# Side-chain substitutions in a nanobody against a phage tail assembly protein

The target was a phage tail assembly protein from Neisseriaceae.

Target sequence: MAQNEAQKLQENLGVNKVIELFCPVVLADGTRLESVTMRRAKVGDLRAVSHFEGEAAQEIAMLARLCRLVPEDLEDLDLCDYRQLQEFFRTCTEPPVAAGR

Starting nanobody, numbered sequentially: EVQLVESGGGLVQPGGSLRLSCAASGSTKFTLFKAWYRQAPGKGRELVAGILLGGFTYYADSVKGRFTISRDNAKNTLYLQMNSLRPEDTAVYYCAFLIYDAASNTLDLYWGQGTLVTVSS

Computed backbone of the complex, before any changes:
Amino acid sequence: MAQNEAQKLQENLGVNKVIELFCPVVLADGTRLESVTMRRAKVGDLRAVSHFEGEAAQEIAMLARLCRLVPEDLEDLDLCDYRQLQEFFRTCTEPPVAAGR
Amino acid sequence: EVQLVESGGGLVQPGGSLRLSCAASGSTKFTLFKAWYRQAPGKGRELVAGILLGGFTYYADSVKGRFTISRDNAKNTLYLQMNSLRPEDTAVYYCAFLIYDAASNTLDLYWGQGTLVTVSS
């Protein structure tokens, strides 16, 4: 899996985060996913997922949007990797650490 | 309108325990997080523990292993179990809910009035 220079720069500025999976998965299209790049959540993301029923469905839909994946892709993740996504989402309600130093 | 009311603070000796409660009234549909913050005299307000939308819990490093956050969605209540209390835990404790209202497209942070915890010999 390759990460372009723009993604690395955005990660260094605290805009995106590259999360290495402990347990890589193979997506439905055959792509091997070894890491995900998550962006910070915005109000538009809240609006987009607000109509799902239940907190679990809302969370999975939210995290999938932030990873530019679909909810079904996240359903195949190991729980230890899903927790990494949850931790990043938690930080989205606070200023970016690198930007706010 | 959402209102948060904390209770359970008090005076306790080092090594003791307290359980804080935060009762919420009003609509709390689609709450991004429910959290406890604290503010010691002369210091800023700091995060203690929180519960994210899907139930993921998180803690400040200074309280990990001693404090446990929990919730009862049916009673619309947030809890903080504080064990092995230390003098540096002395602070006013506040609960906070970050709530998104899809109908009005508003994202608002609600605070309670605070409850004082004093840990002293």
């Amino acid at each position: 899996m390759a990460q372009n220079e723009a993604q690395k720069l955005q990660e260094n500025l605290g805009v995106n985060k590259v999360i290495e999976l402990f347990c890589p998965v193979v997506l439905a299209d055959g792509t091997r996913l070894e890491s995900v790049t998550m962006r910070r959540a915005k109000v538009g993301d809240l609006r987009a997922v607000s109509h799902f029923e239940g907190e679990a469905a809302q969370e999975i839909a939210m995290l999938a949007r932030l990873c530019r994946l679909v909810p079904e892709d996240l359903e195949d993740l190991d729980l230890c990797d899903y927790r990494q996504l949850q931790e990043f989402f938690r930080t989205c309600t606070e200023p970016p650490v690198a930007a706010g130093r | 309108e959402v209102q948060l009311v904390e209770s359970g603070g008090g005076l306790v000796q080092p090594g003791g325990s307290l359980r804080l409660s935060c009762a919420a009234s009003g609509s709390t549909k689609f709450t991004l997080f429910k959290a406890w913050y604290r503010q010691a005299p002369g210091k800023g307000r700091e995060l203690v523990a929180g519960i994210l939308l899907g139930g993921f819990t998180y803690y400040a490093d200074s309280v990990k292993g001693r404090f446990t956050i929990s919730r009862d969605n049916a009673k619309n209540t947030l809890y903080l179990q504080m064990n092995s209390l230390r003098p540096e835990d002395t602070a006013v404790y506040y609960c906070a809910f970050l709530i998104y209202d899809a109908a009005s497209n508003t994202l608002d942070l609600y605070w309670g009035q605070g409850t004082l915890v004093t840990v002293s010999s």

All structures and outcomes described here were predicted by computation, and none was measured experimentally.

## 1. Positions 32, 33, 56 and 105

The first mutant combined L to V at position 32, F to L at 33, F to R at 56 and N to D at 105, amounting to a large downgrade in predicted binding. The original residues, spanning the binder's three CDR loops, had met target L46, T93, the R83–E87 stretch and R47, respectively. No reliable complex emerged, and no single substitution could be blamed. The starting design remained the running best.

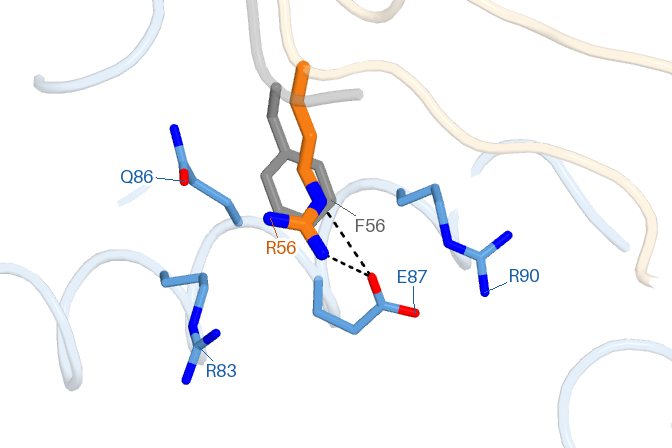
F to R at binder position 56 beside target R83, Q86, E87 and R90, with the old side chain gray, the new orange and target residues blue. Dashes in these pictures mark polar contacts in a single prediction; a bond that most other predictions lack is treated as absent in the text.

## 2. Position 102

Once A to P at position 102 was made, the predicted interaction was essentially preserved. This CDR3 proline rested against target S50, which alanine had only grazed, but binder G54 lost its backbone hydrogen bond to target E59. The substitution was not kept.

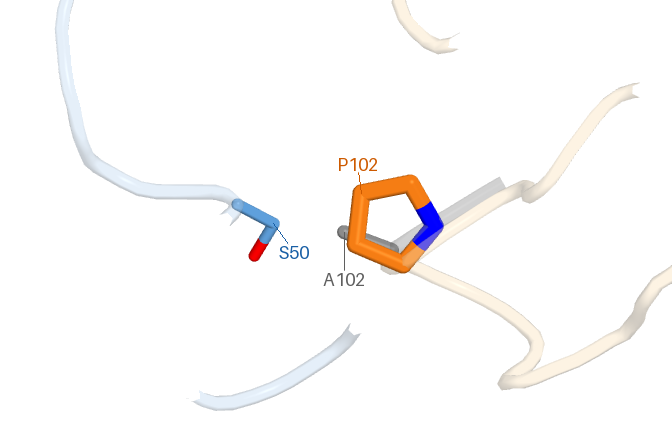
A to P at binder position 102, with target S50.

## 3. Position 30

Our model estimated that F to Y at position 30 greatly diminished binding. The CDR1 phenylalanine had nestled among target L46, V49, S50 and Q58, whereas the mutant could not be placed with confidence and was discarded. Tyrosine adds only a hydroxyl, suggesting that this partly hydrophobic site lacked room or a partner for it.

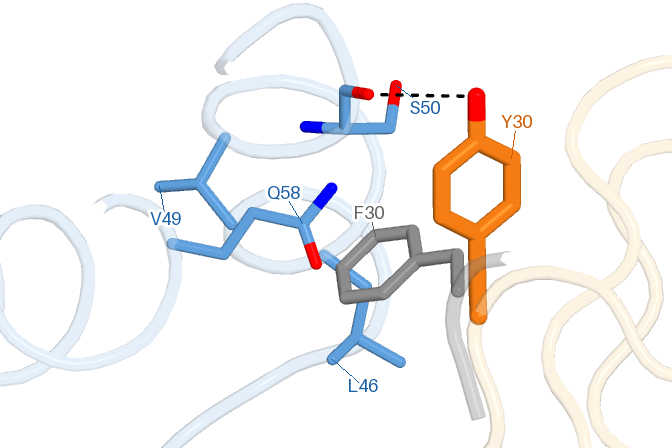
F to Y at binder position 30, with target L46, V49, S50 and Q58.

## 4. Positions 30, 33, 56 and 105

Against this target, F to R at position 30, F to G at 33, F to S at 56 and N to K at 105 were together predicted to be highly unfavorable. The binder gave up aromatic rings facing target L46, T93 and Q86, and placed lysine where asparagine had hydrogen-bonded to target R47. Lost packing and charge repulsion were plausible causes, but the discarded mutant yielded no dependable structure.

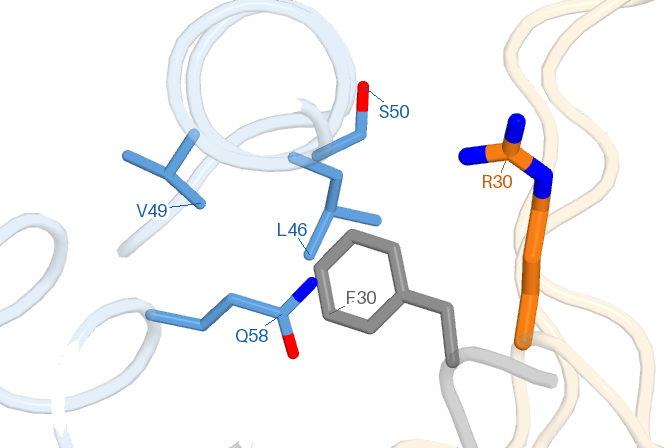
F to R at binder position 30, overlaid on the earlier design's pose, with target L46, V49, S50 and Q58.

## 5. Position 30

For F to Q at position 30, the computed binding verdict was much worse, and the starting design stood. The binder no longer had a well-defined placement. A flexible, polar amide probably made a poor replacement for a ring lying against the hydrophobic target residues L46 and V49.

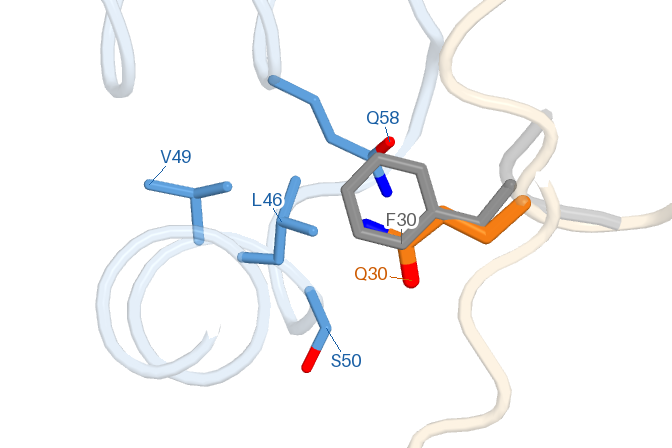
F to Q at binder position 30, with target L46, V49, S50 and Q58.

## 6. Position 56

F to Y at position 56 could be regarded as an upgrade to predicted binding. The CDR2 ring still lay along the target helix bearing R83, Q86 and E87, and its new hydroxyl hydrogen-bonded to E87. Gaining a polar partner without sacrificing packing probably explained the benefit. This mutant became the running best.

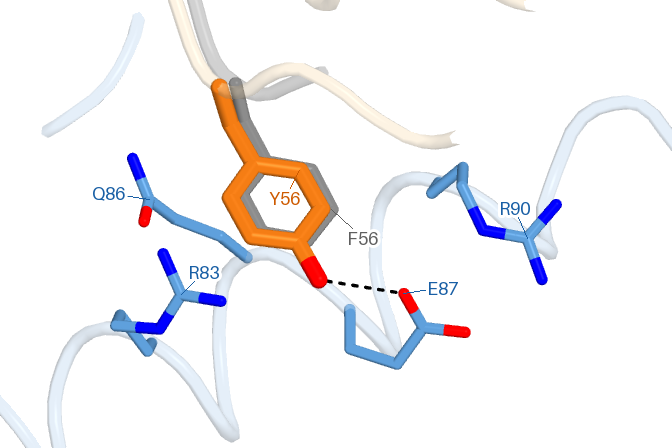
F to Y at binder position 56, with target R83, Q86, E87 and R90.

## 7. Position 56

Once Y to L at position 56 was made, the modelled interaction was undermined. Leucine still touched target R83 and Q86 but lost both the packing and the hydrogen bond with E87. Hydrophobicity alone appeared insufficient here, and tyrosine stayed.

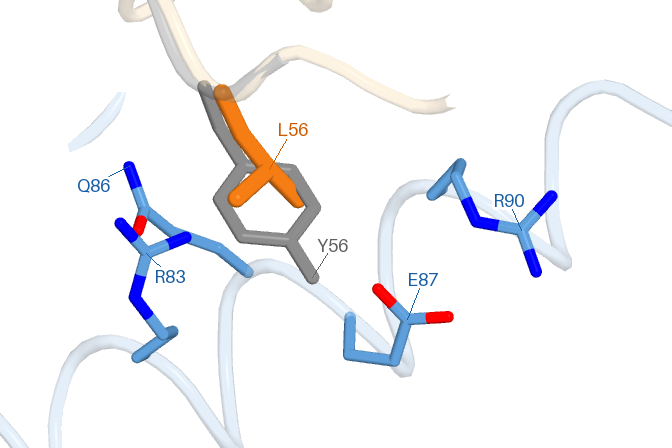
Y to L at binder position 56, with target R83, Q86, E87 and R90.

## 8. Position 52

Our model estimated that L to Y at position 52 left binding about the same. The CDR2 leucine had contacted target Q86, F89 and R90, while tyrosine met only R90. Target E55 exchanged a hydrogen bond with binder N73 for one with the binder's G54 backbone. These contacts did not explain why narrower packing was tolerated. Leucine was retained.

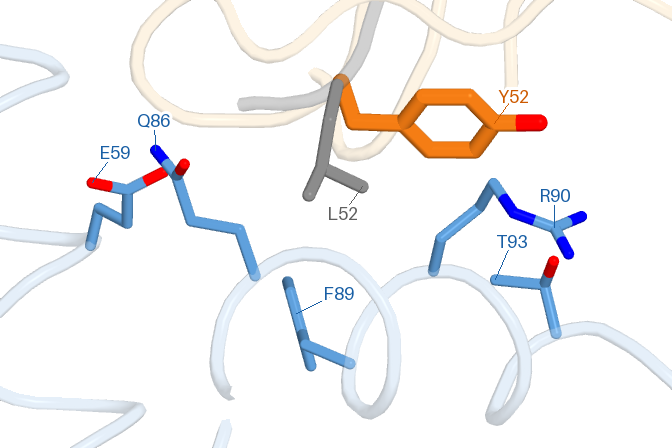
L to Y at binder position 52, with target E59, Q86, F89, R90 and T93.

## 9. Position 54

Against this target, G to N at position 54 was predicted to be unfavorable. The CDR2 glycine had only brushed target E55 and E59, whereas asparagine pressed against E55, A56 and E59 and made a backbone hydrogen bond to E59. The added contacts did not account for the loss. Glycine, which was kept, may have permitted a loop shape that a side chain strained.

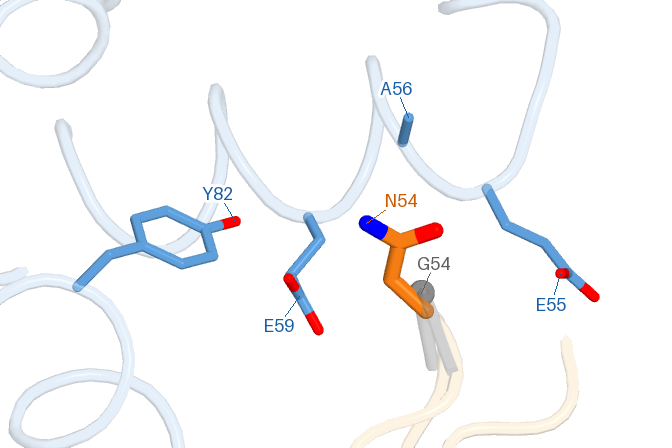
G to N at binder position 54, with target E55, A56, E59 and Y82.

## 10. Position 102

For A to P at position 102, now alongside binder Y56, the computed binding verdict was steady. Proline again settled against target S50, while binder N73 lost its hydrogen bond to target E55. The running best was unchanged.

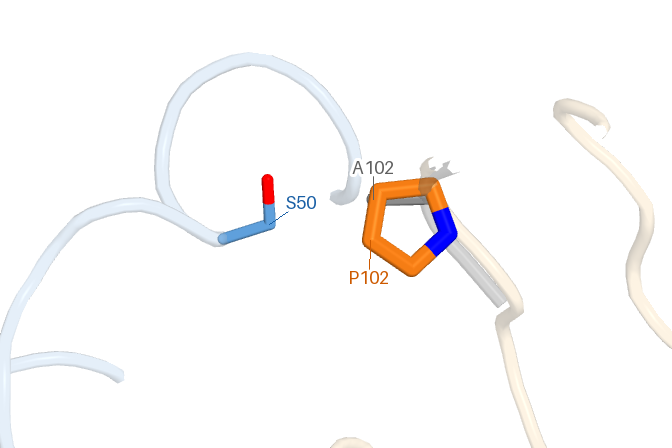
A to P at binder position 102, with target S50.

## 11. Positions 32, 54, 98 and 105

L to H at position 32, G to V at 54, L to F at 98 and N to T at 105 together represented a severe downgrade to predicted binding. The leucines had rested on target L46 and T93, respectively, while the other two residues made only glancing contact. Crowding was conceivable, but without a trustworthy complex the cause stayed unresolved. None was carried forward.

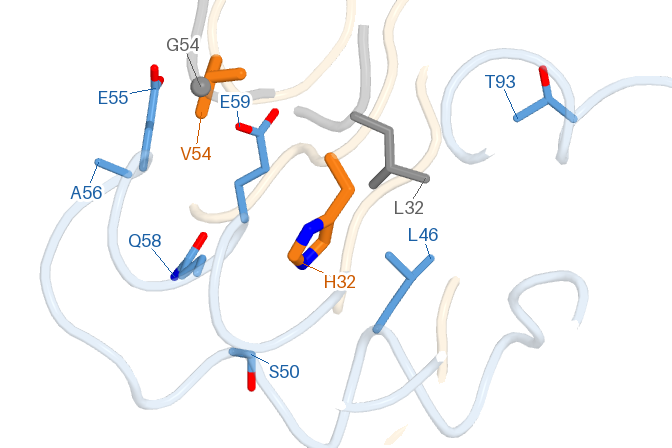
G to V at binder position 54 and L to H at 32, with target L46, S50, E55, A56, Q58, E59 and T93.

## 12. Position 32

Once L to V at position 32 was made alone, the predicted interaction was strengthened. Like leucine, valine lay against target L46. Elsewhere, the binder's G54 backbone gained a hydrogen bond to target E55, and binder L52 lost contact with target Q86. The shorter CDR1 side chain may have let the loops seat differently. This mutant, carrying V32 and Y56, became the running best.

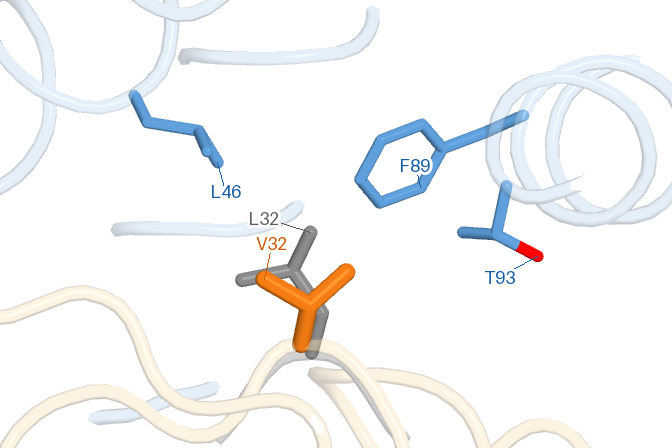
L to V at binder position 32, with target L46, F89 and T93.

## 13. Position 30

Our model estimated that F to H at position 30 sharply diminished binding. Histidine kept target S50 but lost L46, V49 and Q58, and the bond from binder G54 to target E55 disappeared. As with tyrosine and glutamine, added polarity seemed to suit this site badly. Phenylalanine stayed.

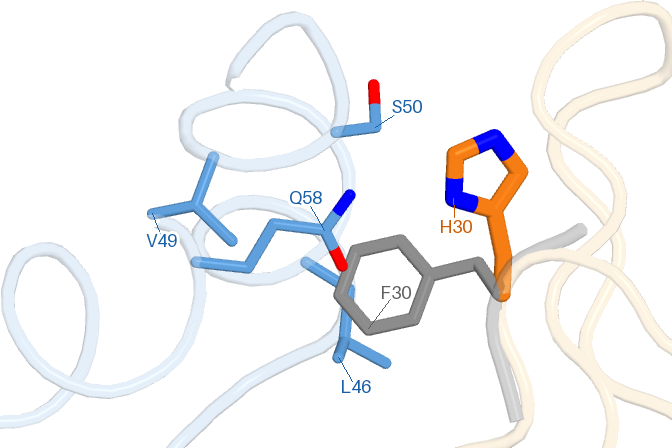
F to H at binder position 30, with target L46, V49, S50 and Q58.

## 14. Position 33

Against this target, F to K at position 33 had no clear predicted effect. The CDR1 lysine preserved packing with target T93, added hydrogen bonds to it, including to its backbone, and formed a salt bridge with E94. Binder framework residue Y37 also bonded to E94, while binder L53 lost target F89. The cost of stripping water from charged groups may have offset the gains. The running best stood.

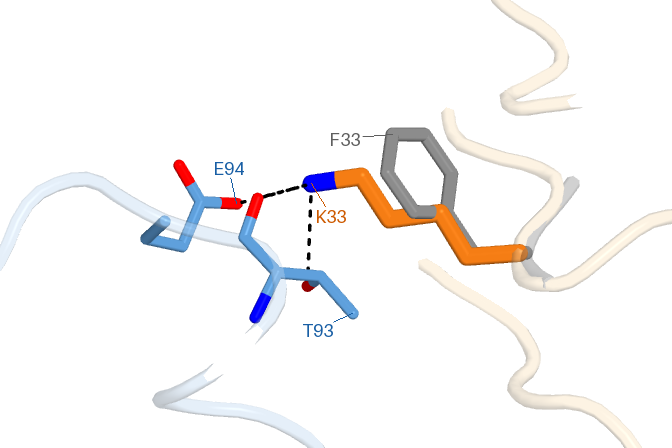
F to K at binder position 33, with target T93 and E94.

## 15. Position 102

For A to P at position 102, in the binder carrying V32 and Y56, the computed binding verdict was again steady. Closer contact with target S50 apparently added little, even with nothing lost elsewhere, and the mutant was set aside.

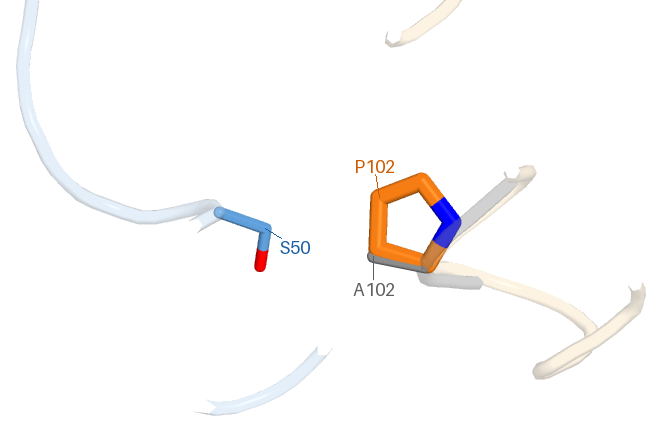
A to P at binder position 102, with target S50.

## 16. Positions 32, 33, 56 and 104

V to L at position 32, F to R at 33, Y to F at 56 and S to T at 104 amounted to a large downgrade in predicted binding. Arginine added hydrogen bonds to target T93, position 104 made no lasting contact, and position 56 lost its bond to target E87 and its contact with R90. Binder L52 and L53 both left target F89. Reversing two earlier gains probably contributed, although the effects could not be separated. The mutant was discarded.

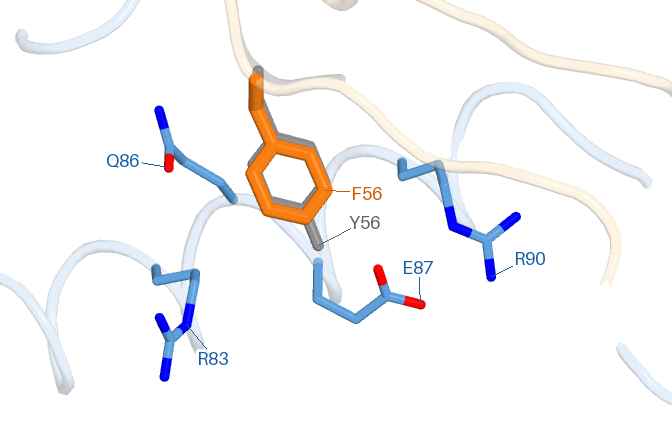
Y to F at binder position 56, with target R83, Q86, E87 and R90.

## 17. Positions 30, 33, 57 and 102

Once F to M at position 30, F to K at 33, T to L at 57 and A to P at 102 were made, the predicted interaction was strengthened, giving a new running best. Methionine kept target S50 and Q58 but not L46 or V49. Lysine engaged target T93 and E94, proline met S50, and CDR2 position 57 made no stable contact before or after.

Lysine and proline had each been neutral alone, and the other substitutions were never isolated, so none could take the credit. Methionine's acceptance suggested that nonpolar character mattered more than a ring at position 30.

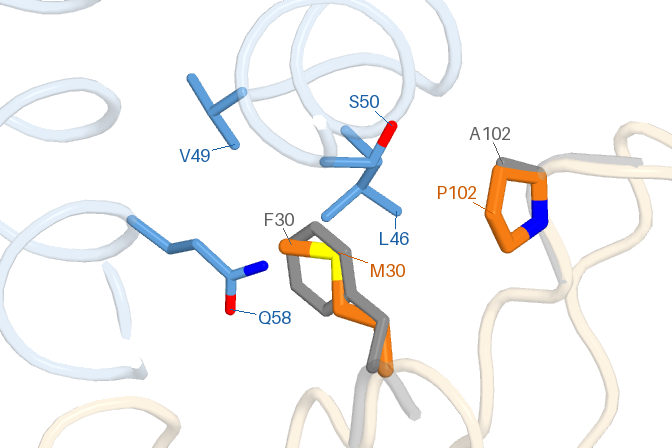
F to M at binder position 30 and A to P at 102, with target L46, V49, S50 and Q58.

## 18. Position 56

Our model estimated that Y to N at position 56 diminished binding. Asparagine retained target Q86 but neither touched nor hydrogen-bonded to E87, and among other shifts binder G54 lost its bond to target E55. The amide was probably too short to reach as tyrosine did, and tyrosine was kept.

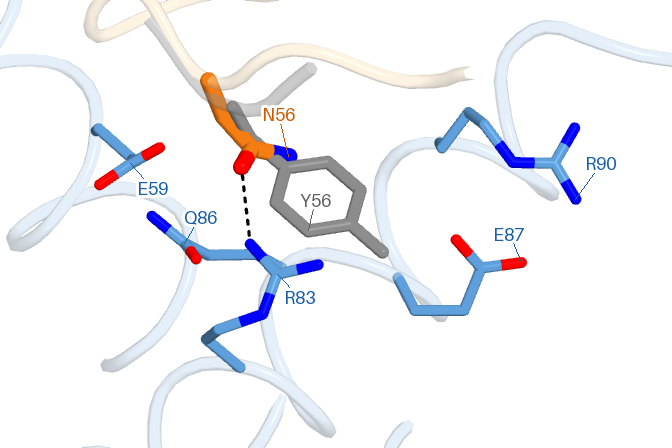
Y to N at binder position 56, with target E59, R83, Q86, E87 and R90.

## What the predictions favored

The best design overall was mutant 17, predicted to bind far better than the start. It differed from the start in carrying M30, V32, K33, Y56, L57 and P102.

Final sequence: EVQLVESGGGLVQPGGSLRLSCAASGSTKMTVKKAWYRQAPGKGRELVAGILLGGYLYYADSVKGRFTISRDNAKNTLYLQMNSLRPEDTAVYYCAFLIYDPASNTLDLYWGQGTLVTVSS

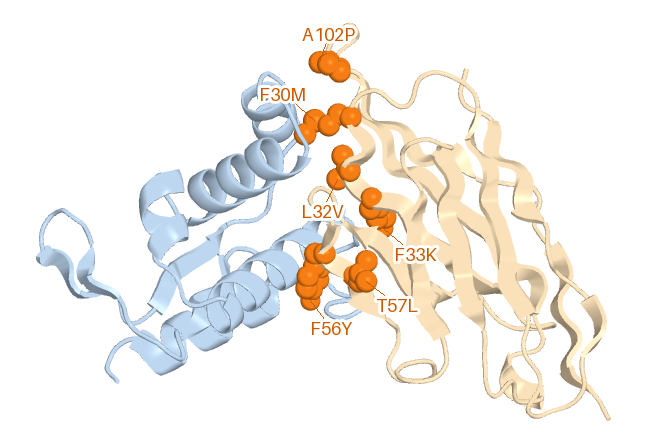
The whole final complex, with the target pale blue, the binder pale orange and side chains that differ from the start as orange spheres.

The predictions most clearly favored tyrosine at binder position 56, whose ring lay on a target helix while its hydroxyl reached E87. They also favored a compact hydrophobic valine at 32 against target L46, a nonpolar side chain at 30, and glycine at 54 beside target E55. Lysine at 33 and proline at 102 were compatible, without evident benefit alone.

The rest of the modelled interface relied on binder L52, L53 and Y58 around target F89 and R90, binder L98 on target T93, and binder Y100 and L107 on target L46. From the binder's framework, R71 paired with target E55 and Y37 with target E94.

The predictions argued against polar groups at position 30, shorter side chains at 56 and asparagine at 54, where extra contacts accompanied weaker computed binding.